# Shaping a minibinder against a Pectinatus CBS domain protein

The starting design is a 67-residue helical minibinder that rests against a CBS domain-containing protein from Pectinatus.

Target sequence, possibly one domain of the protein: MKISFFLIPKDDIVYLDSNATLRQAMEKMKYHSYTAVPLINKDGSYAGTLTEGDILWALNDKINFAAKDTEHINLKTIHKKFHNKVVHIDAEMEDLLTLSMNQNFIPVVDDRNIFIGIIRRREIIEYFAKKYYSQQHIHHYDKNNISLSLAK

Starting binder: MNDDDEGEPPEWRELRREALFFVLDRIGDEEKLEQAAIAIRLAIRFWRLRTEETFRALRDYIREARQ

Modelled complex:
């Protein structure tokens, strides 16, 4: 199954320019109640993922009396603990299962390495759950007592 | 996108968010910078250790500091 059927497009997600400031990131994540957001370069490429933890560590490294520090800290300079692996739009859902074990979402890029959206772990889990149930329709039986007709 | 909500009590995720808001509201004010610094230190301990003790320490500080 092609991943394009499950894609959440860039226009439907909250993301940040990779050159945004820490202040801008905090405000945007507060407003949207998100704990993680993708960062996108000016050329449209995926630049990584910023989390609330990354923000907290950055604030710990920069804590002082200068209130303007968050307005001058570029997100590119912040250490990011997690580096989401990307996939190409021509990938199949079957290729995403292992990645979904370690990533809450998977960034999707096109042939020019442009970020076009994400696939959430939720969609991957739901796809394989539905696929499993479809396969179970061929092998309907209950080993304990209940006769089941094998559906078609 | 909620990257850290696996296997934790919902109140722990809520406290993490509350701590960031607490810090955000104070880090721009020189008179409140010490409150932000304390909250950051307690939040980092909670993020690292993930124990009921560190949860309560952070929660109680924020609530008391808001009074």
């Amino acid at each position: 199954m092609k991943i394009s059927f499950f894609l959440i497009p860039k226009d439907d997600i909250v993301y940040l320019d990779s050159n945004a400031t820490l202040r801008q990131a905090m405000e945007k994540m507060k407003y949207h109640s998100y704990t993680a957001v993708p960062l996108i370069n000016k050329d449209g490429s995926y630049a990584g993922t910023l989390t609330e933890g990354d923000i907290l560590w950055a604030l710990n490294d920069k804590i002082n009396f200068a209130a303007k520090d968050t307005e001058h800290i570029n997100l590119k300079t912040i250490h990011k603990k997690f580096h989401n692996k990307v996939v190409h739009i021509d990938a199949e859902m079957e290729d995403l299962l292992t990645l979904s074990m370690n990533q809450n979402f998977i960034p999707v890029v096109d042939d020019r390495n442009i970020f076009i959206g994400i696939i959430r772990r939720r969609e991957i889990i739901e796809y394989f759950a539905k696929k499993y149930y479809s396969q179970q329709h061929i092998h309907h039986y209950d080993k304990n007592n209940i006769s089941l007709s094998l559906a078609k | 996108m909620n990257d850290d909500d696996e296997g934790e009590p919902p109140e722990w995720r809520e406290l993490r968010r509350e701590a960031l808001f607490f810090v955000l509201d104070r880090i721009g004010d020189e008179e409140k910078l010490e409150q932000a610094a304390i909250a950051i230190r307690l939040a980092i301990r909670f993020w690292r250790l993930r124990t009921e003790e560190t949860f309560r320490a952070l929660r109680d500080y924020i609530r008391e500091a808001r009074q």

The binder's first helix lays L20, F21 and L24 against the target's helices, while I40, A43, I44 and W47 on its second helix gather around target L56. Its N-terminal loop hydrogen-bonds to target T35. Throughout, residues belong to the binder unless assigned to the target.

All structures and changes in binding are computed predictions, unconfirmed by measurement. Each design is built from and compared with the current lead, initially the starting design.

## The N-terminal loop and the helical face

The first substitution, D3E, lengthens a loop residue whose backbone hydrogen-bonds to target T35. Predicted affinity is essentially unchanged, and D3 stays. E3 only grazes target F82 and N104, while R17 gains a salt bridge to target E52, perhaps offsetting the lost bond.

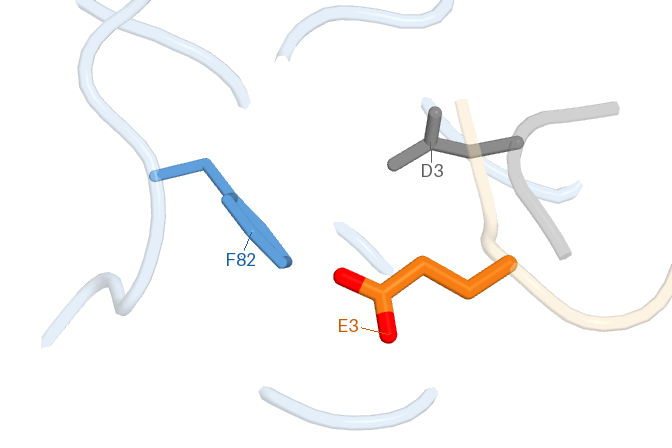
D3E beside target F82, with the old side chain overlaid in gray, the new one in orange and the target in blue. Here and below, any dashes link polar atoms that lie close in one sampled model; only those that persist from model to model count as bonds in the text.

I27M alters a first-helix residue in faint contact with target R23, L59, I63 and A67. The design scores above the start and becomes the current lead. The binder shifts, and M27 settles among target L59, K62, I63 and T70. Unbranched methionine probably reaches this patch more easily, although new contacts by R17 and L20 may contribute.

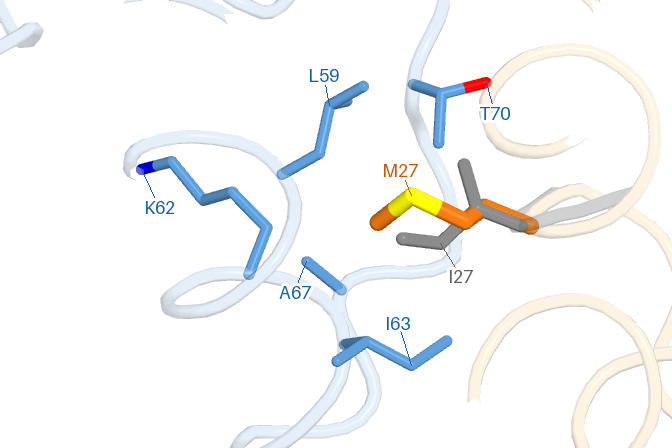
I27M, overlaid on the new pose, with target L59, K62, I63, A67 and T70.

On the second helix, W47H replaces a tryptophan lying across target E52, G53 and L56. Predicted affinity decreases sharply. H47 merely brushes target G53, suggesting that the smaller, more polar ring cannot cover the surface that glycine leaves open.

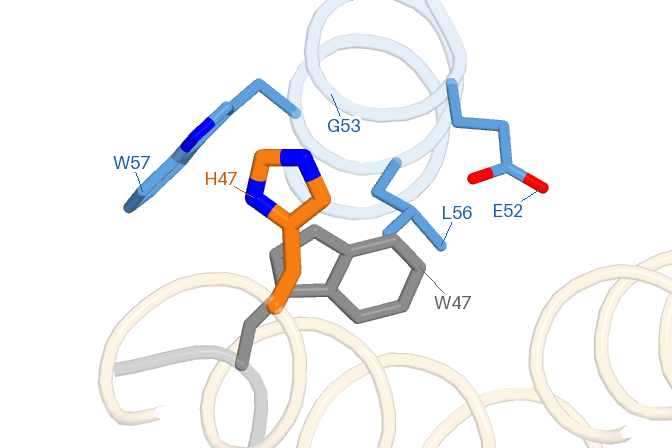
W47H with target E52, G53, L56 and W57.

M27T exchanges the methionine nestled against target L59, K62, I63 and T70. This design is predicted to bind more weakly, so M27 remains. T27 hydrogen-bonds to target R23 and meets target A67 and T70, but leaves the rest of the patch. Like isoleucine, threonine branches near the backbone and probably lacks reach.

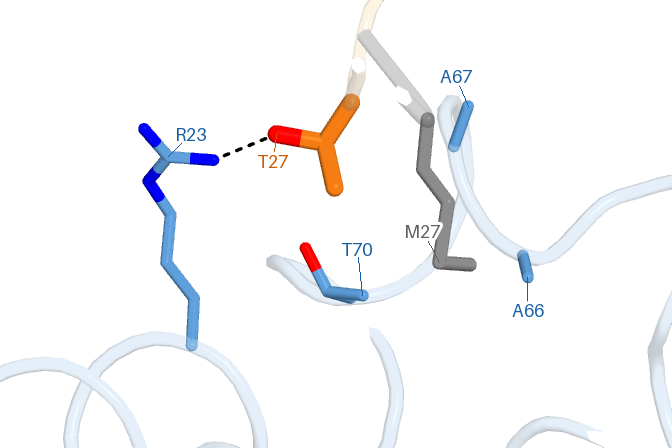
M27T, overlaid on the new pose, with target R23, A66, A67 and T70.

Back in the loop, N2D changes an asparagine that hydrogen-bonds to target S33 and T35. The design scores about level with the current lead and is not kept. D2 loses those bonds, consistent with aspartate lacking an amide donor, so they may add little overall.

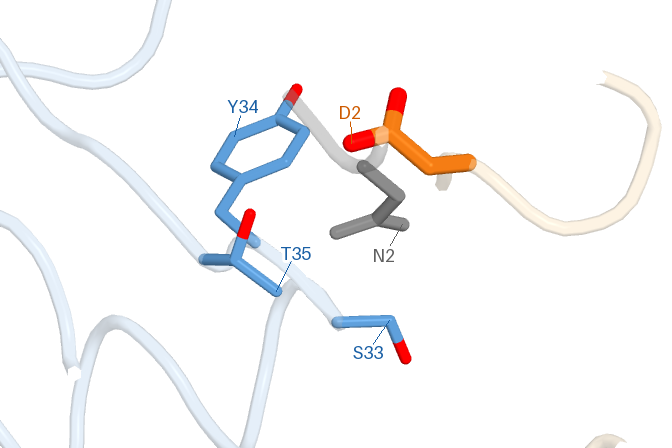
N2D with target S33, Y34 and T35.

## The third helix and the surface around target L56

T54A changes a third-helix residue that has no steady contact with the target. Predicted affinity increases, and the current lead now carries I27M/T54A. A54 has no steady partner either, so contacts do not explain the gain. Alanine's preference for helices may stabilize the binder itself.

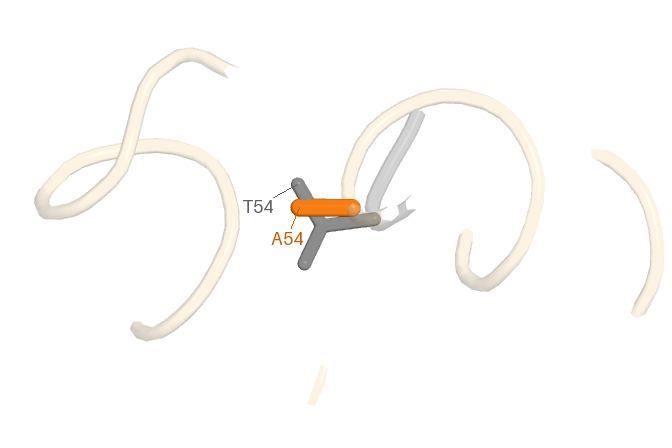
T54A, with no target residue near enough to draw.

L20M replaces a leucine seated against target E52, I55 and L56. By the model, this design is far less likely to bind. M20 keeps the same neighbors, but R17 loses target K30 and its salt bridge to target E52, and R13 leaves target T35. The cost may lie in disturbing these nearby arginines.

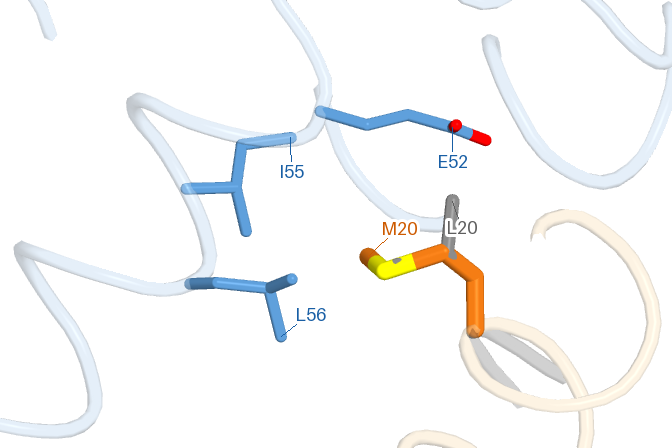
L20M, overlaid on the new pose, with target E52, I55 and L56.

W47H is next applied with A54 present, replacing the ring that covers target E52, G53 and L56. It scores far below the current lead. Histidine touches target G53 and L56 this time, which suggests that reaching them is insufficient without tryptophan's broad nonpolar face.

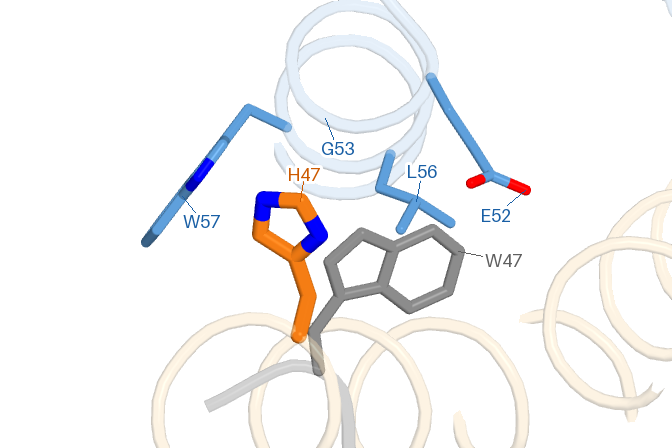
W47H in the A54 background, with target E52, G53, L56 and W57.

A37D places a charge where alanine just grazes target I63. Predicted binding hardly moves, and A37 is retained. Aspartate makes equally faint contact, so this peripheral position probably leaves the charge in water.

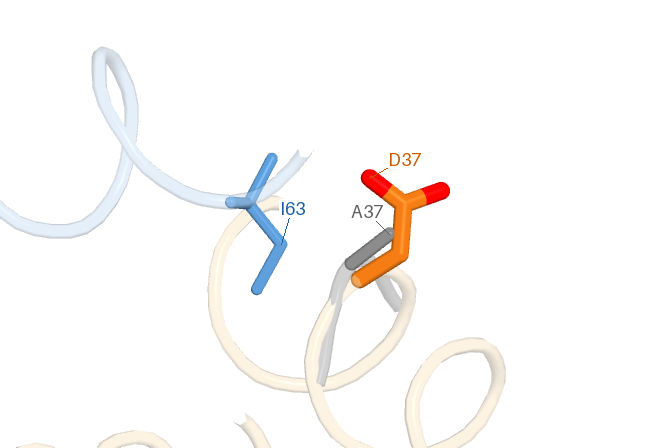
A37D beside target I63.

V23Y enlarges a first-helix residue resting on target L59. The substitution is expected to hurt greatly. The model finds no reliable placement for this binder, so new contacts cannot be read. Tyrosine may simply be too large for the space.

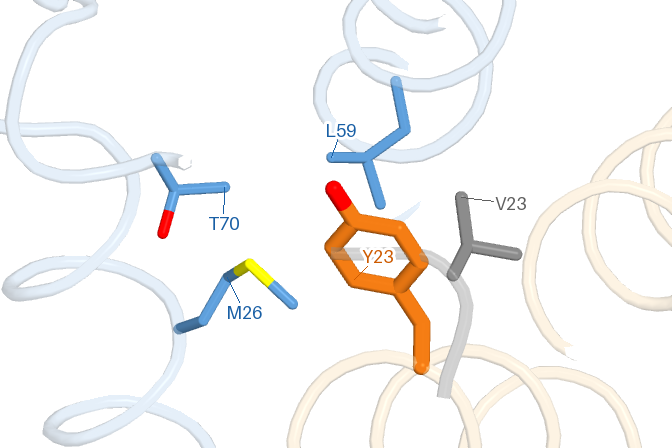
V23Y with target M26, L59 and T70.

L20M/W47R changes both the leucine against target E52, I55 and L56 and the tryptophan over target E52, G53 and L56. The pair is predicted to bind much more weakly. M20 meets target M26, E52 and I55, while R47 keeps only target G53. Withdrawal from target L56 may matter, but L20M already scores poorly alone, leaving arginine's share unknown.

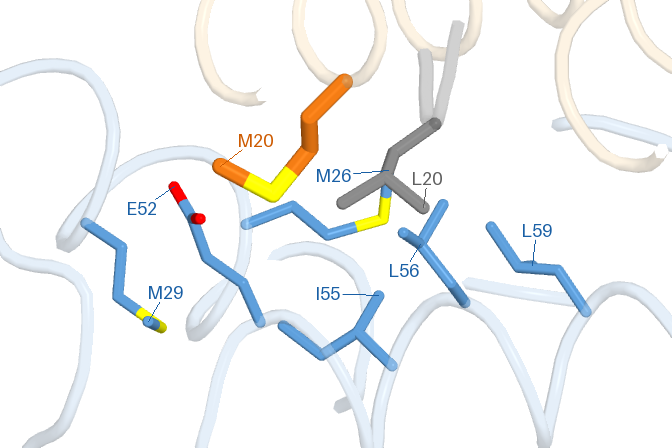
L20M from the L20M/W47R design, with target M26, M29, E52, I55, L56 and L59.

A43I adds bulk where alanine sits against target L56. Predicted affinity decreases steeply. I43 still touches that leucine, but R13, F21 and V23 lose contact with target T35, E27 and L59, respectively. The larger side chain plausibly wedges the surfaces out of register.

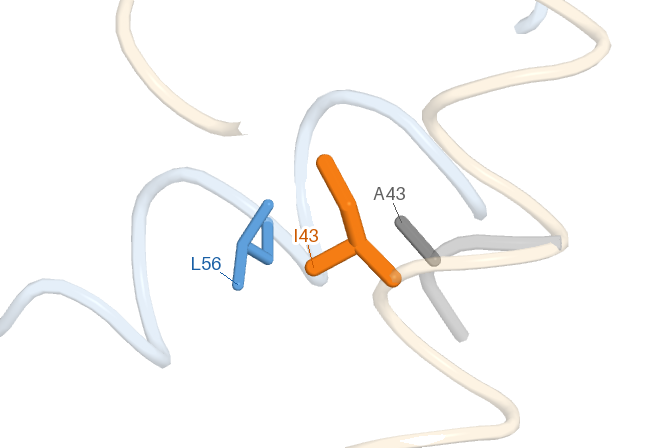
A43I beside target L56.

## The first helix and its neighbors

R17M/L20M replaces an arginine that touches target K30 and pairs with target E52, along with the leucine against target E52, I55 and L56. The design is predicted to bind more tightly, and both substitutions join the current lead. M17 lies against target M26, M29 and K30, M20 adds target L59, and R16 takes over the salt bridge to target E52.

Methionine at 17 seems to suit the nonpolar patch while its neighbor satisfies the charge. Because L20M alone scores far lower in the same background, adding R17M reverses the outcome. R17M is not tested alone, so whether M20 now helps is unresolved.

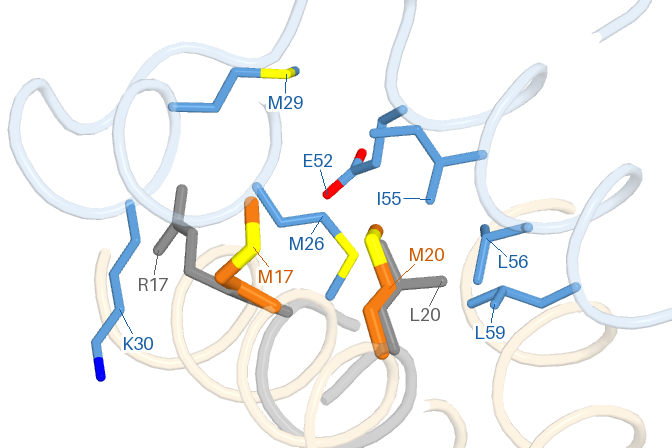
R17M/L20M with target M26, M29, K30, E52, I55, L56 and L59.

R16E reverses the charge of the residue now paired with target E52. The design scores below the current lead. E16 remains close to that glutamate, so repulsion likely replaces attraction, and M17 also loses target M29.

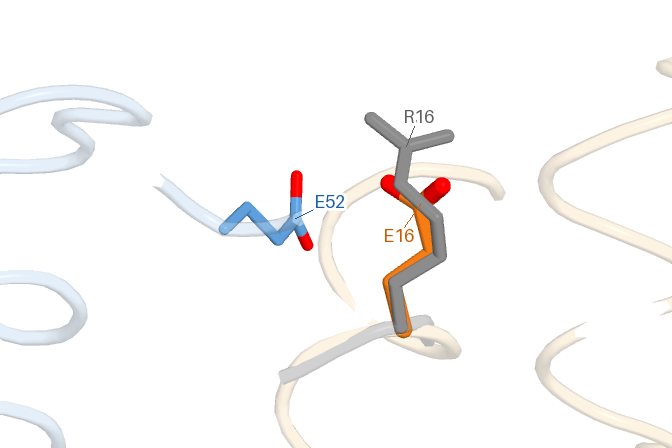
R16E beside target E52.

L24A/I40T shrinks a leucine touching target R23, M26, L59 and T70, and an isoleucine touching target L56, L59, N60 and I63. Together they are expected to hurt binding. A24 keeps only target M26 and T70, and T40 only target N60. Lost nonpolar packing is the likely cause, though this design cannot apportion it.

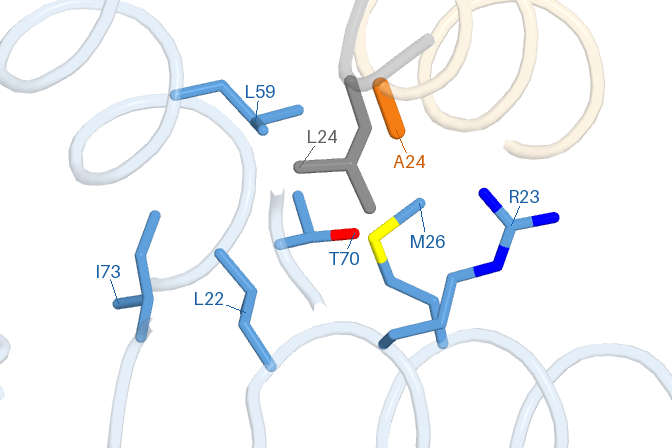
L24A from the L24A/I40T design, with target L22, R23, M26, L59, T70 and I73.

L24A alone trims the same leucine between target R23, M26, L59 and T70, leaving I40 intact. Predicted affinity decreases. Alanine again falls short of target R23 and L59, probably leaving a gap. L24A thus suffices for a loss, while the separate effect of I40T remains unknown.

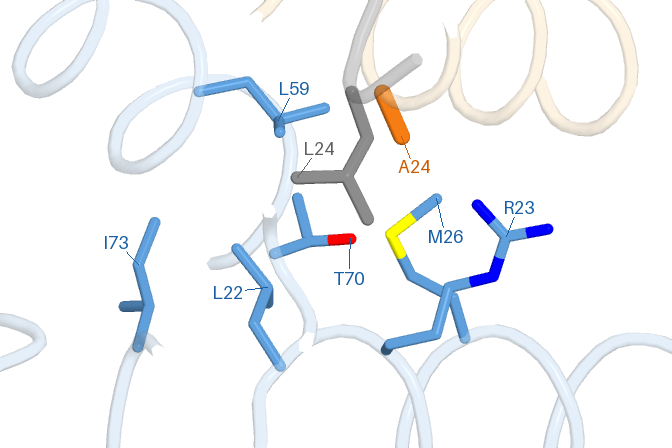
L24A with target L22, R23, M26, L59, T70 and I73.

F21K/L33Y replaces a ring lying on target M26, E27 and K30, and a leucine that skims target I63. The model makes this design much less likely to bind. Y33 leans on target I63 and hydrogen-bonds to its backbone, while K21 retains only target K30. Trading aromatic packing for neighboring positive charges may be costly, but neither substitution is isolated.

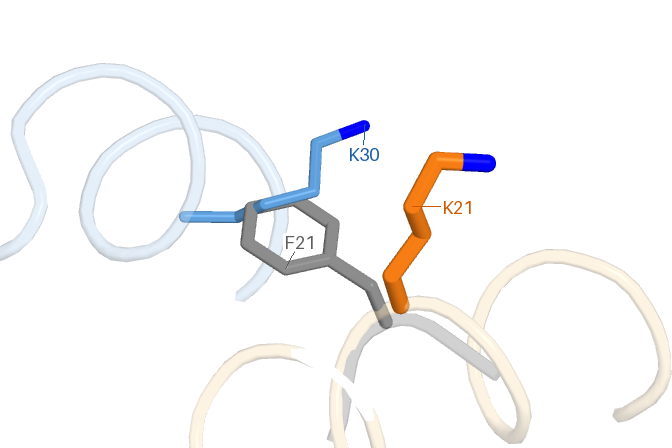
F21K from the F21K/L33Y design, overlaid on the new pose, beside target K30.

## The whole interface

The best design carries R17M/L20M/I27M/T54A. It scores far above the start, and its interface is predicted with confidence.

Final binder: MNDDDEGEPPEWRELRMEAMFFVLDRMGDEEKLEQAAIAIRLAIRFWRLRTEEAFRALRDYIREARQ

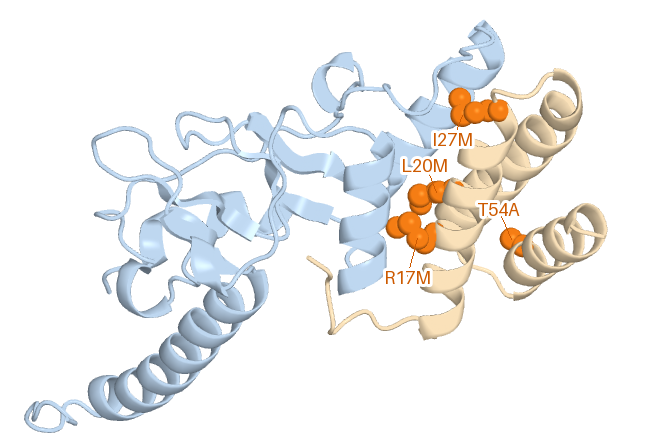
The final complex, with the target pale blue, the binder pale orange and the side chains changed by R17M/L20M/I27M/T54A as orange spheres.

The predictions favor a continuous nonpolar face over target M26, M29, L56, L59 and I63. On the first helix, that means methionine's reach at 27, methionines together at 17 and 20, leucine's bulk at 24 and probably an aromatic ring at 21. On the second, I40 and I44 cover target L56, tryptophan is preferred at 47, and position 43 does better small. Away from the interface, alanine is favored over threonine at 54.

Around that face, the predictions favor a positive partner for target E52, supplied here by R16, and are largely indifferent to the substitutions tried at 2, 3 and 37. They argue against bulky replacements at 23 or 43, shorter side chains at 24 or 27, histidine at 47, a negative charge at 16, and methionine at 20 while arginine remains at 17.